Side-chain requirements of a minibinder against a Brevundimonas pentapeptide repeat protein

A surface made largely of nonpolar side chains and exposed backbone offers a binder few charges to pair with, and any polar group buried against it needs a partner to replace the water it loses. The site examined here, on a pentapeptide repeat-containing protein from an unclassified Brevundimonas, posed this problem across helix, strand and loop. All structures and outcomes were computed rather than measured, with each effect reflecting how a prediction model rated the interface.

Target sequence: MTDISSAGGPADTPANRAIIDQTKFVKTAIWLPQYAVLHFNAGVHVIKNKVFEECLFEGPGVILALEGVRFENCNLGVASDPKSLLMRPVGPKVIGAVAFEECRFVRCRFAMISFTGHEPFMAEFEQMQSRGGGQ

Starting 64-residue minibinder: NYYINDEEYLEMMLRKIREFKKKGKDAETLLEYLKFMFSQVDDEEDKKLFEKYIKKAEEIVESN

Modelled complex:
Amino acid sequence: MTDISSAGGPADTPANRAIIDQTKFVKTAIWLPQYAVLHFNAGVHVIKNKVFEECLFEGPGVILALEGVRFENCNLGVASDPKSLLMRPVGPKVIGAVAFEECRFVRCRFAMISFTGHEPFMAEFEQMQSRGGGQ
Amino acid sequence: NYYINDEEYLEMMLRKIREFKKKGKDAETLLEYLKFMFSQVDDEEDKKLFEKYIKKAEEIVESN
Repeated sequence: MTDISSAGGPADTPANRAIIDQTKFVKTAIWLPQYAVLHFNAGVHVIKNKVFEECLFEGPGVILALEGVRFENCNLGVASDPKSLLMRPVGPKVIGAVAFEECRFVRCRFAMISFTGHEPFMAEFEQMQSRGGGQ
Repeated sequence: NYYINDEEYLEMMLRKIREFKKKGKDAETLLEYLKFMFSQVDDEEDKKLFEKYIKKAEEIVESN
């Protein structure tokens, strides 16, 4: 499994730009804080049009699933209570979430990551958790 | 209460920053991520809370 190690910090380097521009990741370890900071420092506030296949996302962090986000056969995390992985906002604000839009997560694993989104996503996410992972 | 949950989350973030600094891991990226979170905050009470934790985190990252 490759990773995006060494790509970090606030500097906008060719290596960092290449990761930001990359649209498909396969069997890659992605440290969410690092991935988020790379995009944010480049002025990209919503991560769009990506496919992550067989990737491991490592936290800490919160994924905000905007329109077009799909989780297909993913392991959403290890928790004794599945609802501890879901961060349901109280009111209209979501603090510190990394926004994804039009992204597919296929056979990915997530560690130390919480998930949030609008009500249609929240309902779908709860349904995914109750059926379990694998399929 | 939402504000109570936010402070507990920020305490967890600060604990991670301390852990990373002690282990020689990339605590600077975690600090930058915390600043990213702060940039999304509109509520004045939440801003004060984030500023408090960012100052603490900066002291940890800049130590040694």

Each mutant was compared with the parent, meaning the best design up to that point. Substitutions always refer to the binder.

The first mutant combined D26->V, Y33->R and F36->Y. Binder D26, in a loop, had rested against target W31. In helix 2, Y33 had contacted target P33, A36, G61 and V98, and F36 had met F40 and V98. Predicted affinity was far lower, and the parent was kept. The model could not place the mutant reliably. A charged arginine among nonpolar residues was a plausible cause, although no substitution was isolated.

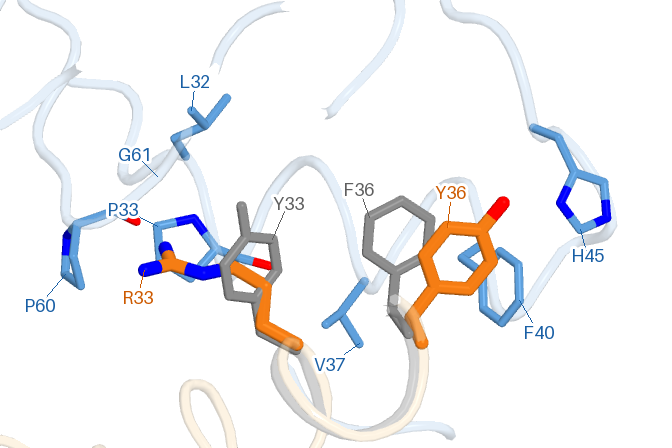
Y33->R and F36->Y overlaid on the parent's pose near target P33, V37 and F40, with old side chains gray, new ones orange and target residues blue. Dashes in these pictures mark polar contacts in a single prediction; the discussion ignores those that don't recur across predictions.

K16->R changed a helix 1 lysine that lay against target P60 and M112. It was predicted to diminish binding and was discarded. Arginine kept both partners, and contacts even appeared elsewhere, including a backbone hydrogen bond between binder Q40 and target K93. The contacts therefore did not explain the loss.

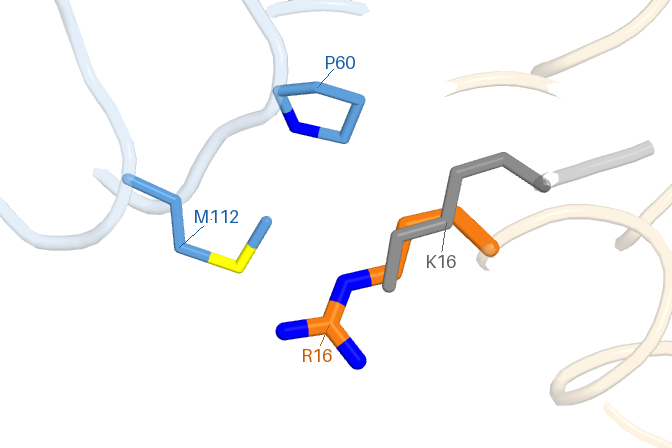
K16->R beside target P60 and M112.

M13->L, Y33->H and S39->Q were tested together. In the parent, M13 touched target P60, Y33 occupied the patch around P33 and V98, and S39 lay against F40. Predicted affinity fell sharply, so none was retained. No dependable binding arrangement emerged. Histidine, smaller and more polar than tyrosine, may have suited the patch poorly, but the other substitutions could also have contributed.

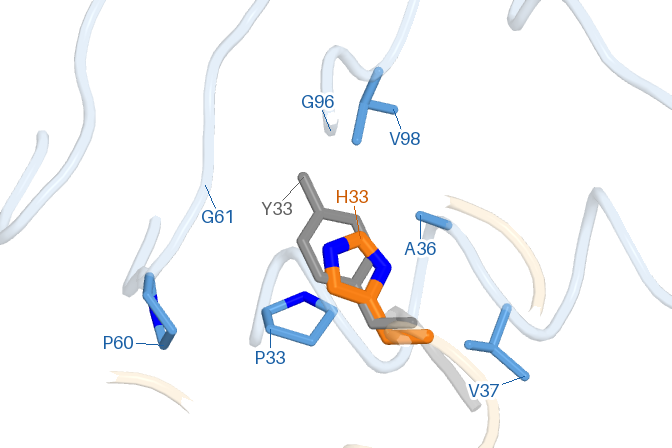
Y33->H among target P33, A36, V37, G61 and V98.

Another mutant carried L30->V, Y33->I and Q40->V, all in helix 2. L30 had bridged target W31, P33 and P60, Y33 had reached G61 and V98, and Q40 had hydrogen bonded to the backbone of G96. The set was predicted to diminish binding greatly and was dropped. The binder adopted a different pose, in which V30 met only W31, I33 lay against W31, P33, Q34 and V37, and V40 had no consistent partner. Nonpolar character alone was apparently insufficient, perhaps because these short, branched side chains lacked reach.

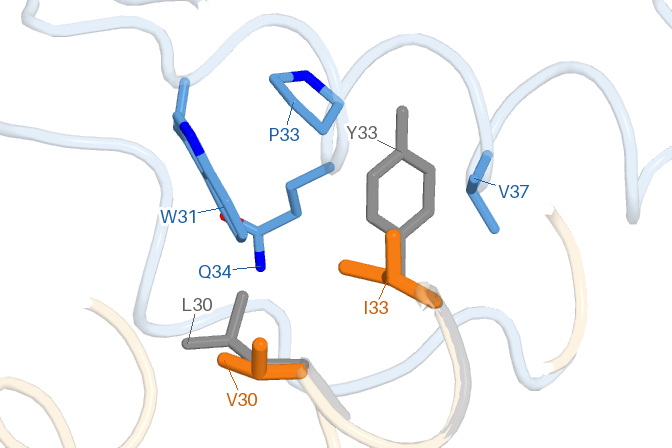
Y33->I and L30->V near target W31, P33, Q34 and V37, with the parent overlaid on the new pose.

L14->I, Y33->F and F36->M came next. L14, in helix 1, had no regular contact with the target, whereas Y33 sat in the patch around P33 and F36 adjoined F40 and V98. Predicted affinity was higher, and this mutant became the parent. F33 preserved the tyrosine's partners and added V37, M36 lay against A36 and F40, and I14 stayed off the interface. Keeping the ring while removing its hydroxyl may have suited the nonpolar patch, as may a flexible neighbour, although the credit belonged to the combination.

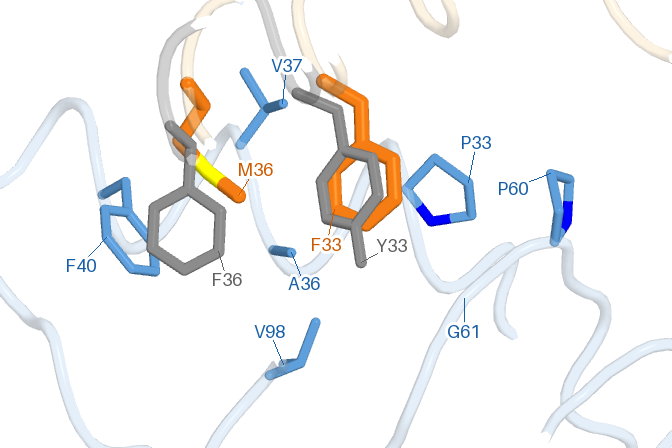
Y33->F and F36->M with target P33, A36, V37, F40 and V98.

Y2->V was paired with T29->S. In the new parent, binder Y2 ran along the target loop at P89 and G91 to V94, making backbone-to-backbone hydrogen bonds with K93 and I95. T29, in helix 2, contacted W31, P33 and Q34. Predicted affinity was much lower, and the parent stood. V2 made no lasting contact, and S29 retained only W31. Packing had been lost at separate parts of the site, and either loss might have mattered.

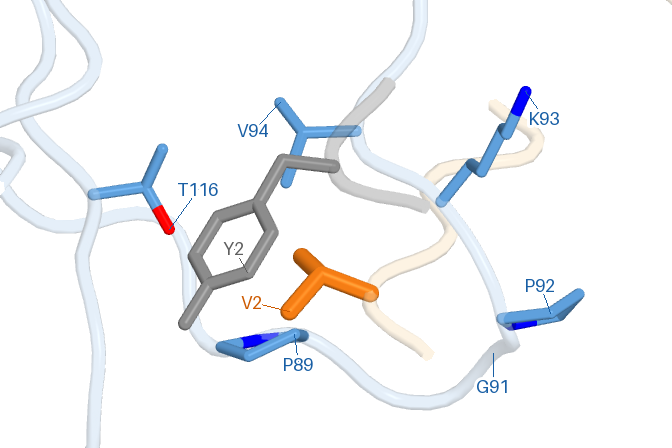
Y2->V near target P89, G91, P92, K93 and V94, with the parent overlaid on the new pose.

M36->Y replaced the methionine lying against target A36 and F40. Predicted affinity declined, so methionine stayed. Tyrosine kept F40 and hydrogen bonded to the backbone of A97, but it lost A36, and binder Y2 parted from K93. A rigid ring may have fitted this space less well than a flexible chain, at a cost the hydrogen bond did not repay.

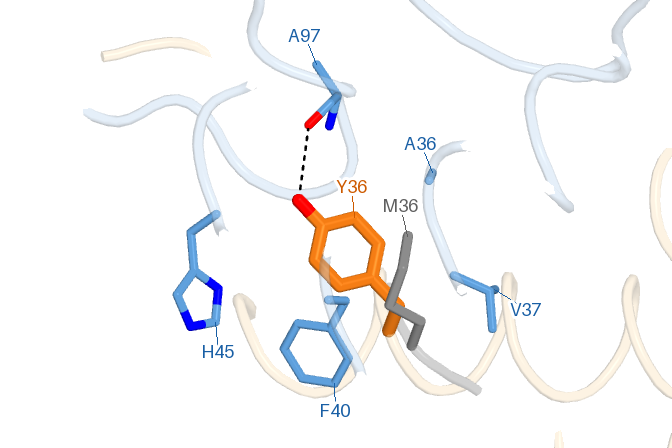
M36->Y near target A36, F40 and A97.

D26->N removed the charge from the loop residue beside target W31. Predicted affinity was essentially unchanged, and the substitution was not adopted. Asparagine, nearly identical in shape, made the same contact, suggesting that the negative charge was dispensable.

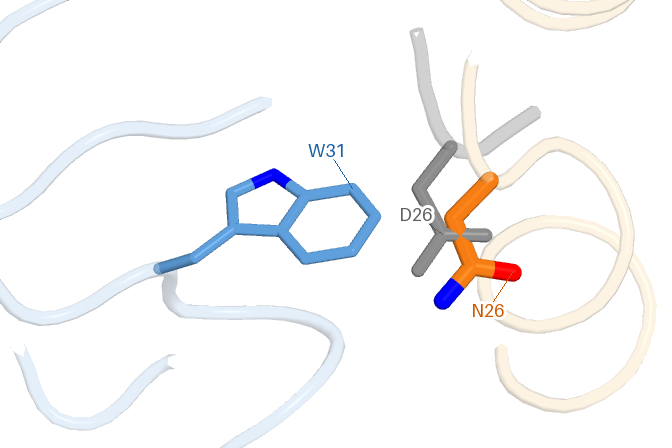
D26->N beside target W31.

N1->S shortened the binder's N-terminal residue, which had touched target K93 and I95. It was predicted to boost binding and was carried forward. Serine only grazed G91 and K93, and binder Y2 lost its contact with K93. The gain thus came with less contact at the terminus, and the structures offered no clear reason for it.

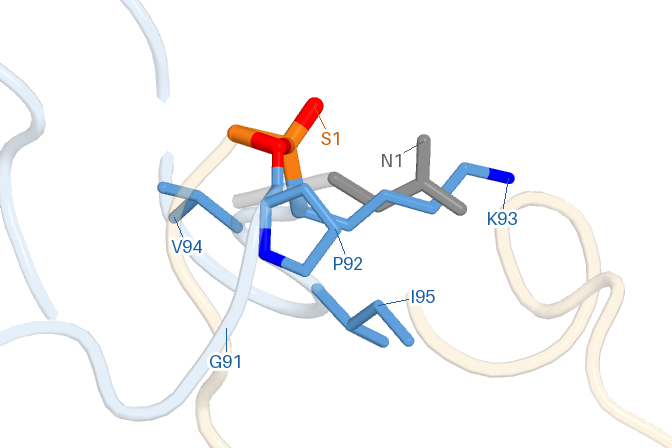
N1->S near target G91, K93 and I95.

E32->N altered a helix 2 glutamate adjoining target V37. Predicted binding stayed about level, and the parent kept its glutamate. Asparagine still reached V37, so neither the charge nor the extra length seemed necessary.

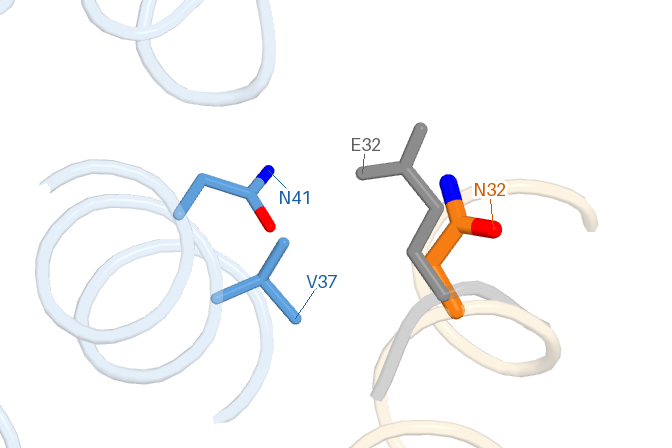
E32->N near target V37 and N41.

D26->R put a long, positive side chain in place of the aspartate against target W31. Predicted affinity was lower, and the substitution was set aside. Arginine still met W31, but binder T29 lost P33. Since neutral asparagine had been tolerated, added bulk or positive charge was a likelier cause than removal of the acid.

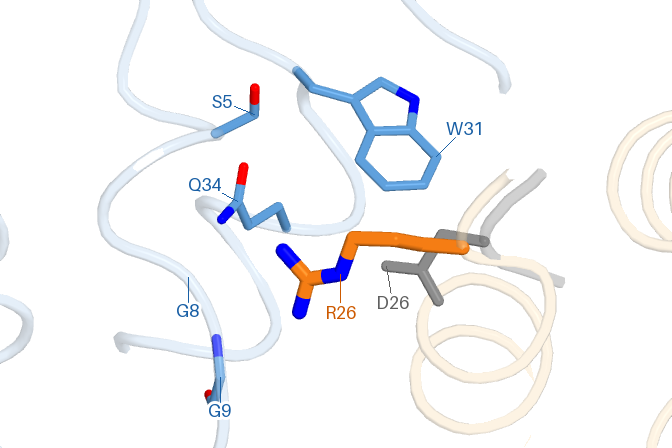
D26->R with target W31, Q34, S5, G8 and G9.

Y2->E and M13->I were introduced together. By this stage binder Y2 touched only target P89, while M13 lay against P60. The pair was predicted to boost binding and gave the new parent. E2 had no persistent partner, and I13 maintained the contact with P60. Elsewhere, binder D6 gained I95 and T29 lost P33. Isoleucine may have fitted the proline better, or helix 1 may have settled differently, but the substitutions were not separated. Tyrosine at position 2 was evidently dispensable in this background.

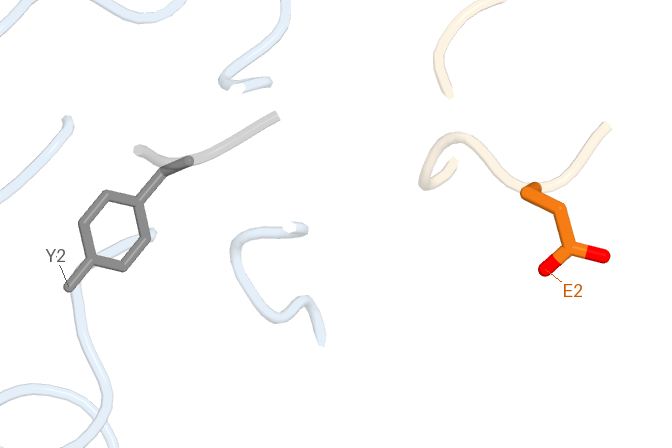
Y2->E, with the parent overlaid on the new pose and no target residue close enough to be drawn.

F20->M, T29->D and F50->W spanned the binder's helices. F20, in helix 1, had contacted target W31, T29 had met W31 and Q34, and F50, in helix 3, had touched I95. A large drop in affinity was predicted, and the mutant was abandoned. M20 and D29 both remained against W31, but the contacts with Q34 and between position 50 and I95 disappeared, while binder Y3 gained R88. Lost aromatic packing, a carboxylate beside W31 or an oversized tryptophan could each have been responsible.

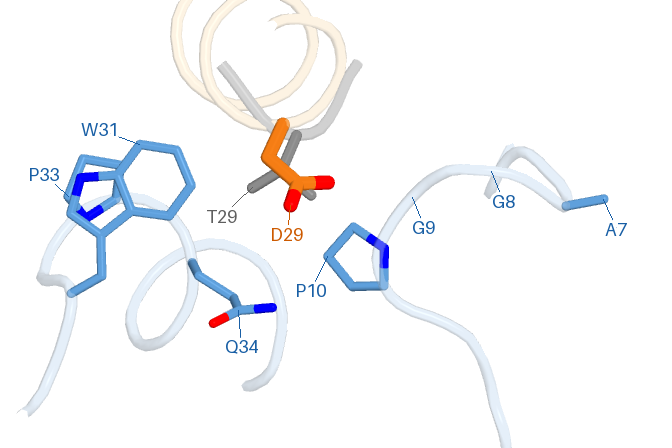
T29->D near target W31, P33, Q34 and the stretch from A7 to P10.

I4->V trimmed a residue in the N-terminal loop that only brushed target M87, R88 and V90. It made little difference to predicted affinity and was not carried forward. Valine settled against M87, suggesting that this peripheral position could accept either branched side chain.

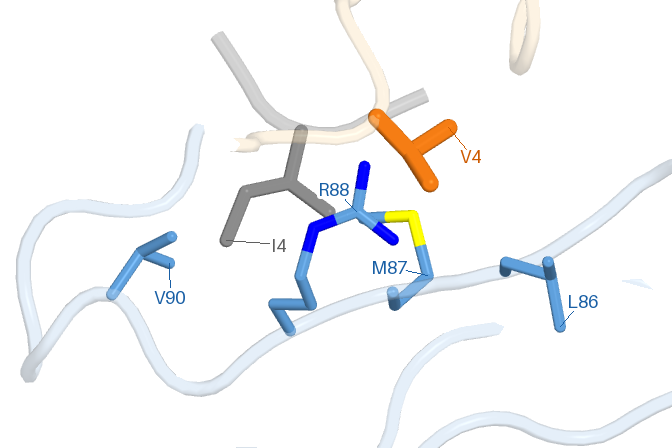
I4->V near target M87, R88 and V90.

D26->Y offered an aromatic ring to target W31, the aspartate's partner. This substitution was predicted to diminish binding severely, and aspartate remained. Tyrosine did contact W31, so the contacts alone did not account for the result. Considered with asparagine and arginine, it suggested that the loop favoured a small polar residue, possibly to preserve its shape.

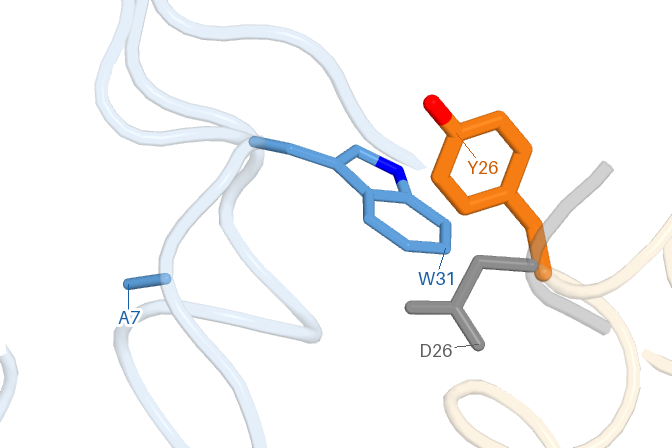
D26->Y near target W31 and A7.

Y9->H was combined with D26->F. Binder Y9, in helix 1, had lain against target G61 and V62 and hydrogen bonded to the V62 backbone, while D26 adjoined W31. Predicted affinity was far below that of the parent, which was retained. H9 barely reached G61 and lacked the hydrogen bond, and F26 still met W31. Losing the tyrosine's contacts may have been costly, but a ring at position 26 had already fared badly alone, so the effect of histidine remained uncertain.

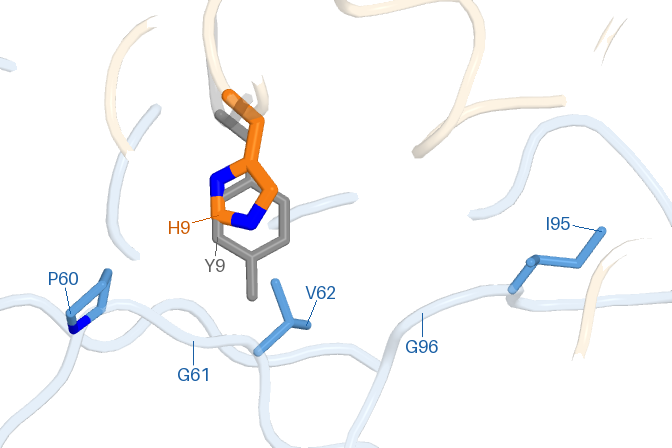
Y9->H near target P60, G61 and V62.

M37->Y exchanged the helix 2 methionine resting on target G96. Predicted affinity went down, and the substitution was rejected. Tyrosine contacted I95 and G96 and hydrogen bonded to the G96 backbone, while binder D6 lost I95. As at position 36, a new hydrogen bond accompanied a poorer prediction, perhaps because the ring disturbed neighbouring packing.

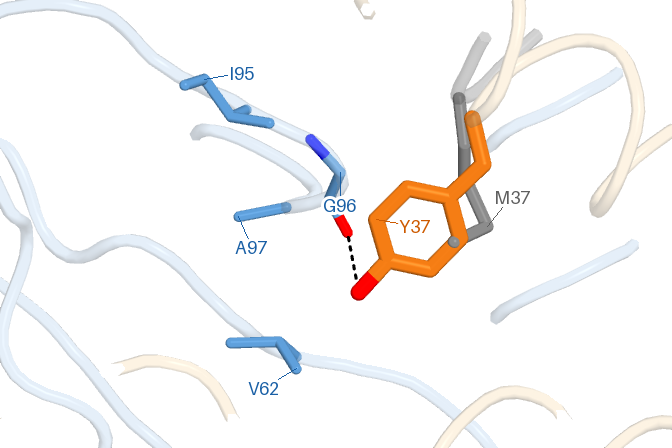
M37->Y near target V62, I95, G96 and A97.

The best design overall was the mutant that introduced Y2->E and M13->I, which also inherited N1->S, L14->I, Y33->F and F36->M. Its predicted affinity was far higher than that of the starting design, and its interface was modelled with confidence.

Final sequence: SEYINDEEYLEMIIRKIREFKKKGKDAETLLEFLKMMFSQVDDEEDKKLFEKYIKKAEEIVESN

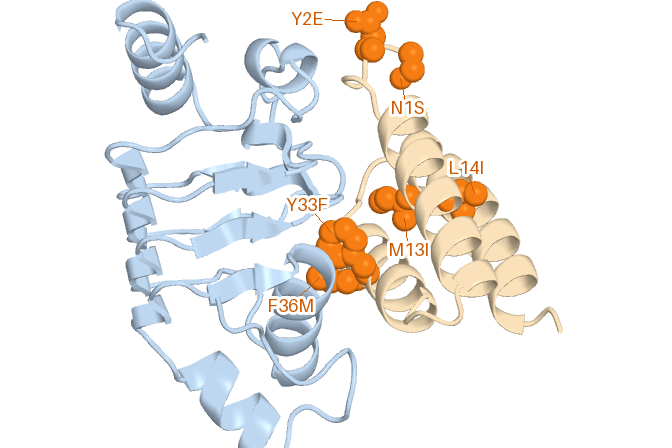
The final complex, with the target pale blue, the binder pale orange and side chains that differ from the start shown as orange spheres.

The predictions favoured a largely nonpolar face on binder helix 2. At its centre, F33 covered target P33, A36, V37, G61 and V98, with flexible methionines at 36, against A36 and F40, and at 37, against G96. Binder L30 bridged W31, P33 and P60, while F20, T29 and a small polar residue at 26, either aspartate or asparagine, surrounded W31. From helix 1, M12, I13 and K16 gathered around target P60, and Y9 supplied a ring and a hydrogen bond at V62. Binder D6 and F50 met target I95. Several of these residues were changed only in combination, and D6 and M12 not at all, so their individual importance was uncertain.

Positions 4 and 32 tolerated smaller residues, and serine was preferred to asparagine at position 1. The predictions argued against arginine at 16, large side chains at 26, and tyrosine at 36 or 37 even when it formed a hydrogen bond. Less conclusively, they disfavoured arginine, histidine or isoleucine at 33, serine or aspartate at 29, and histidine at 9. Overall, they favoured side chains that fitted the nonpolar surface closely over larger ones that merely added contacts.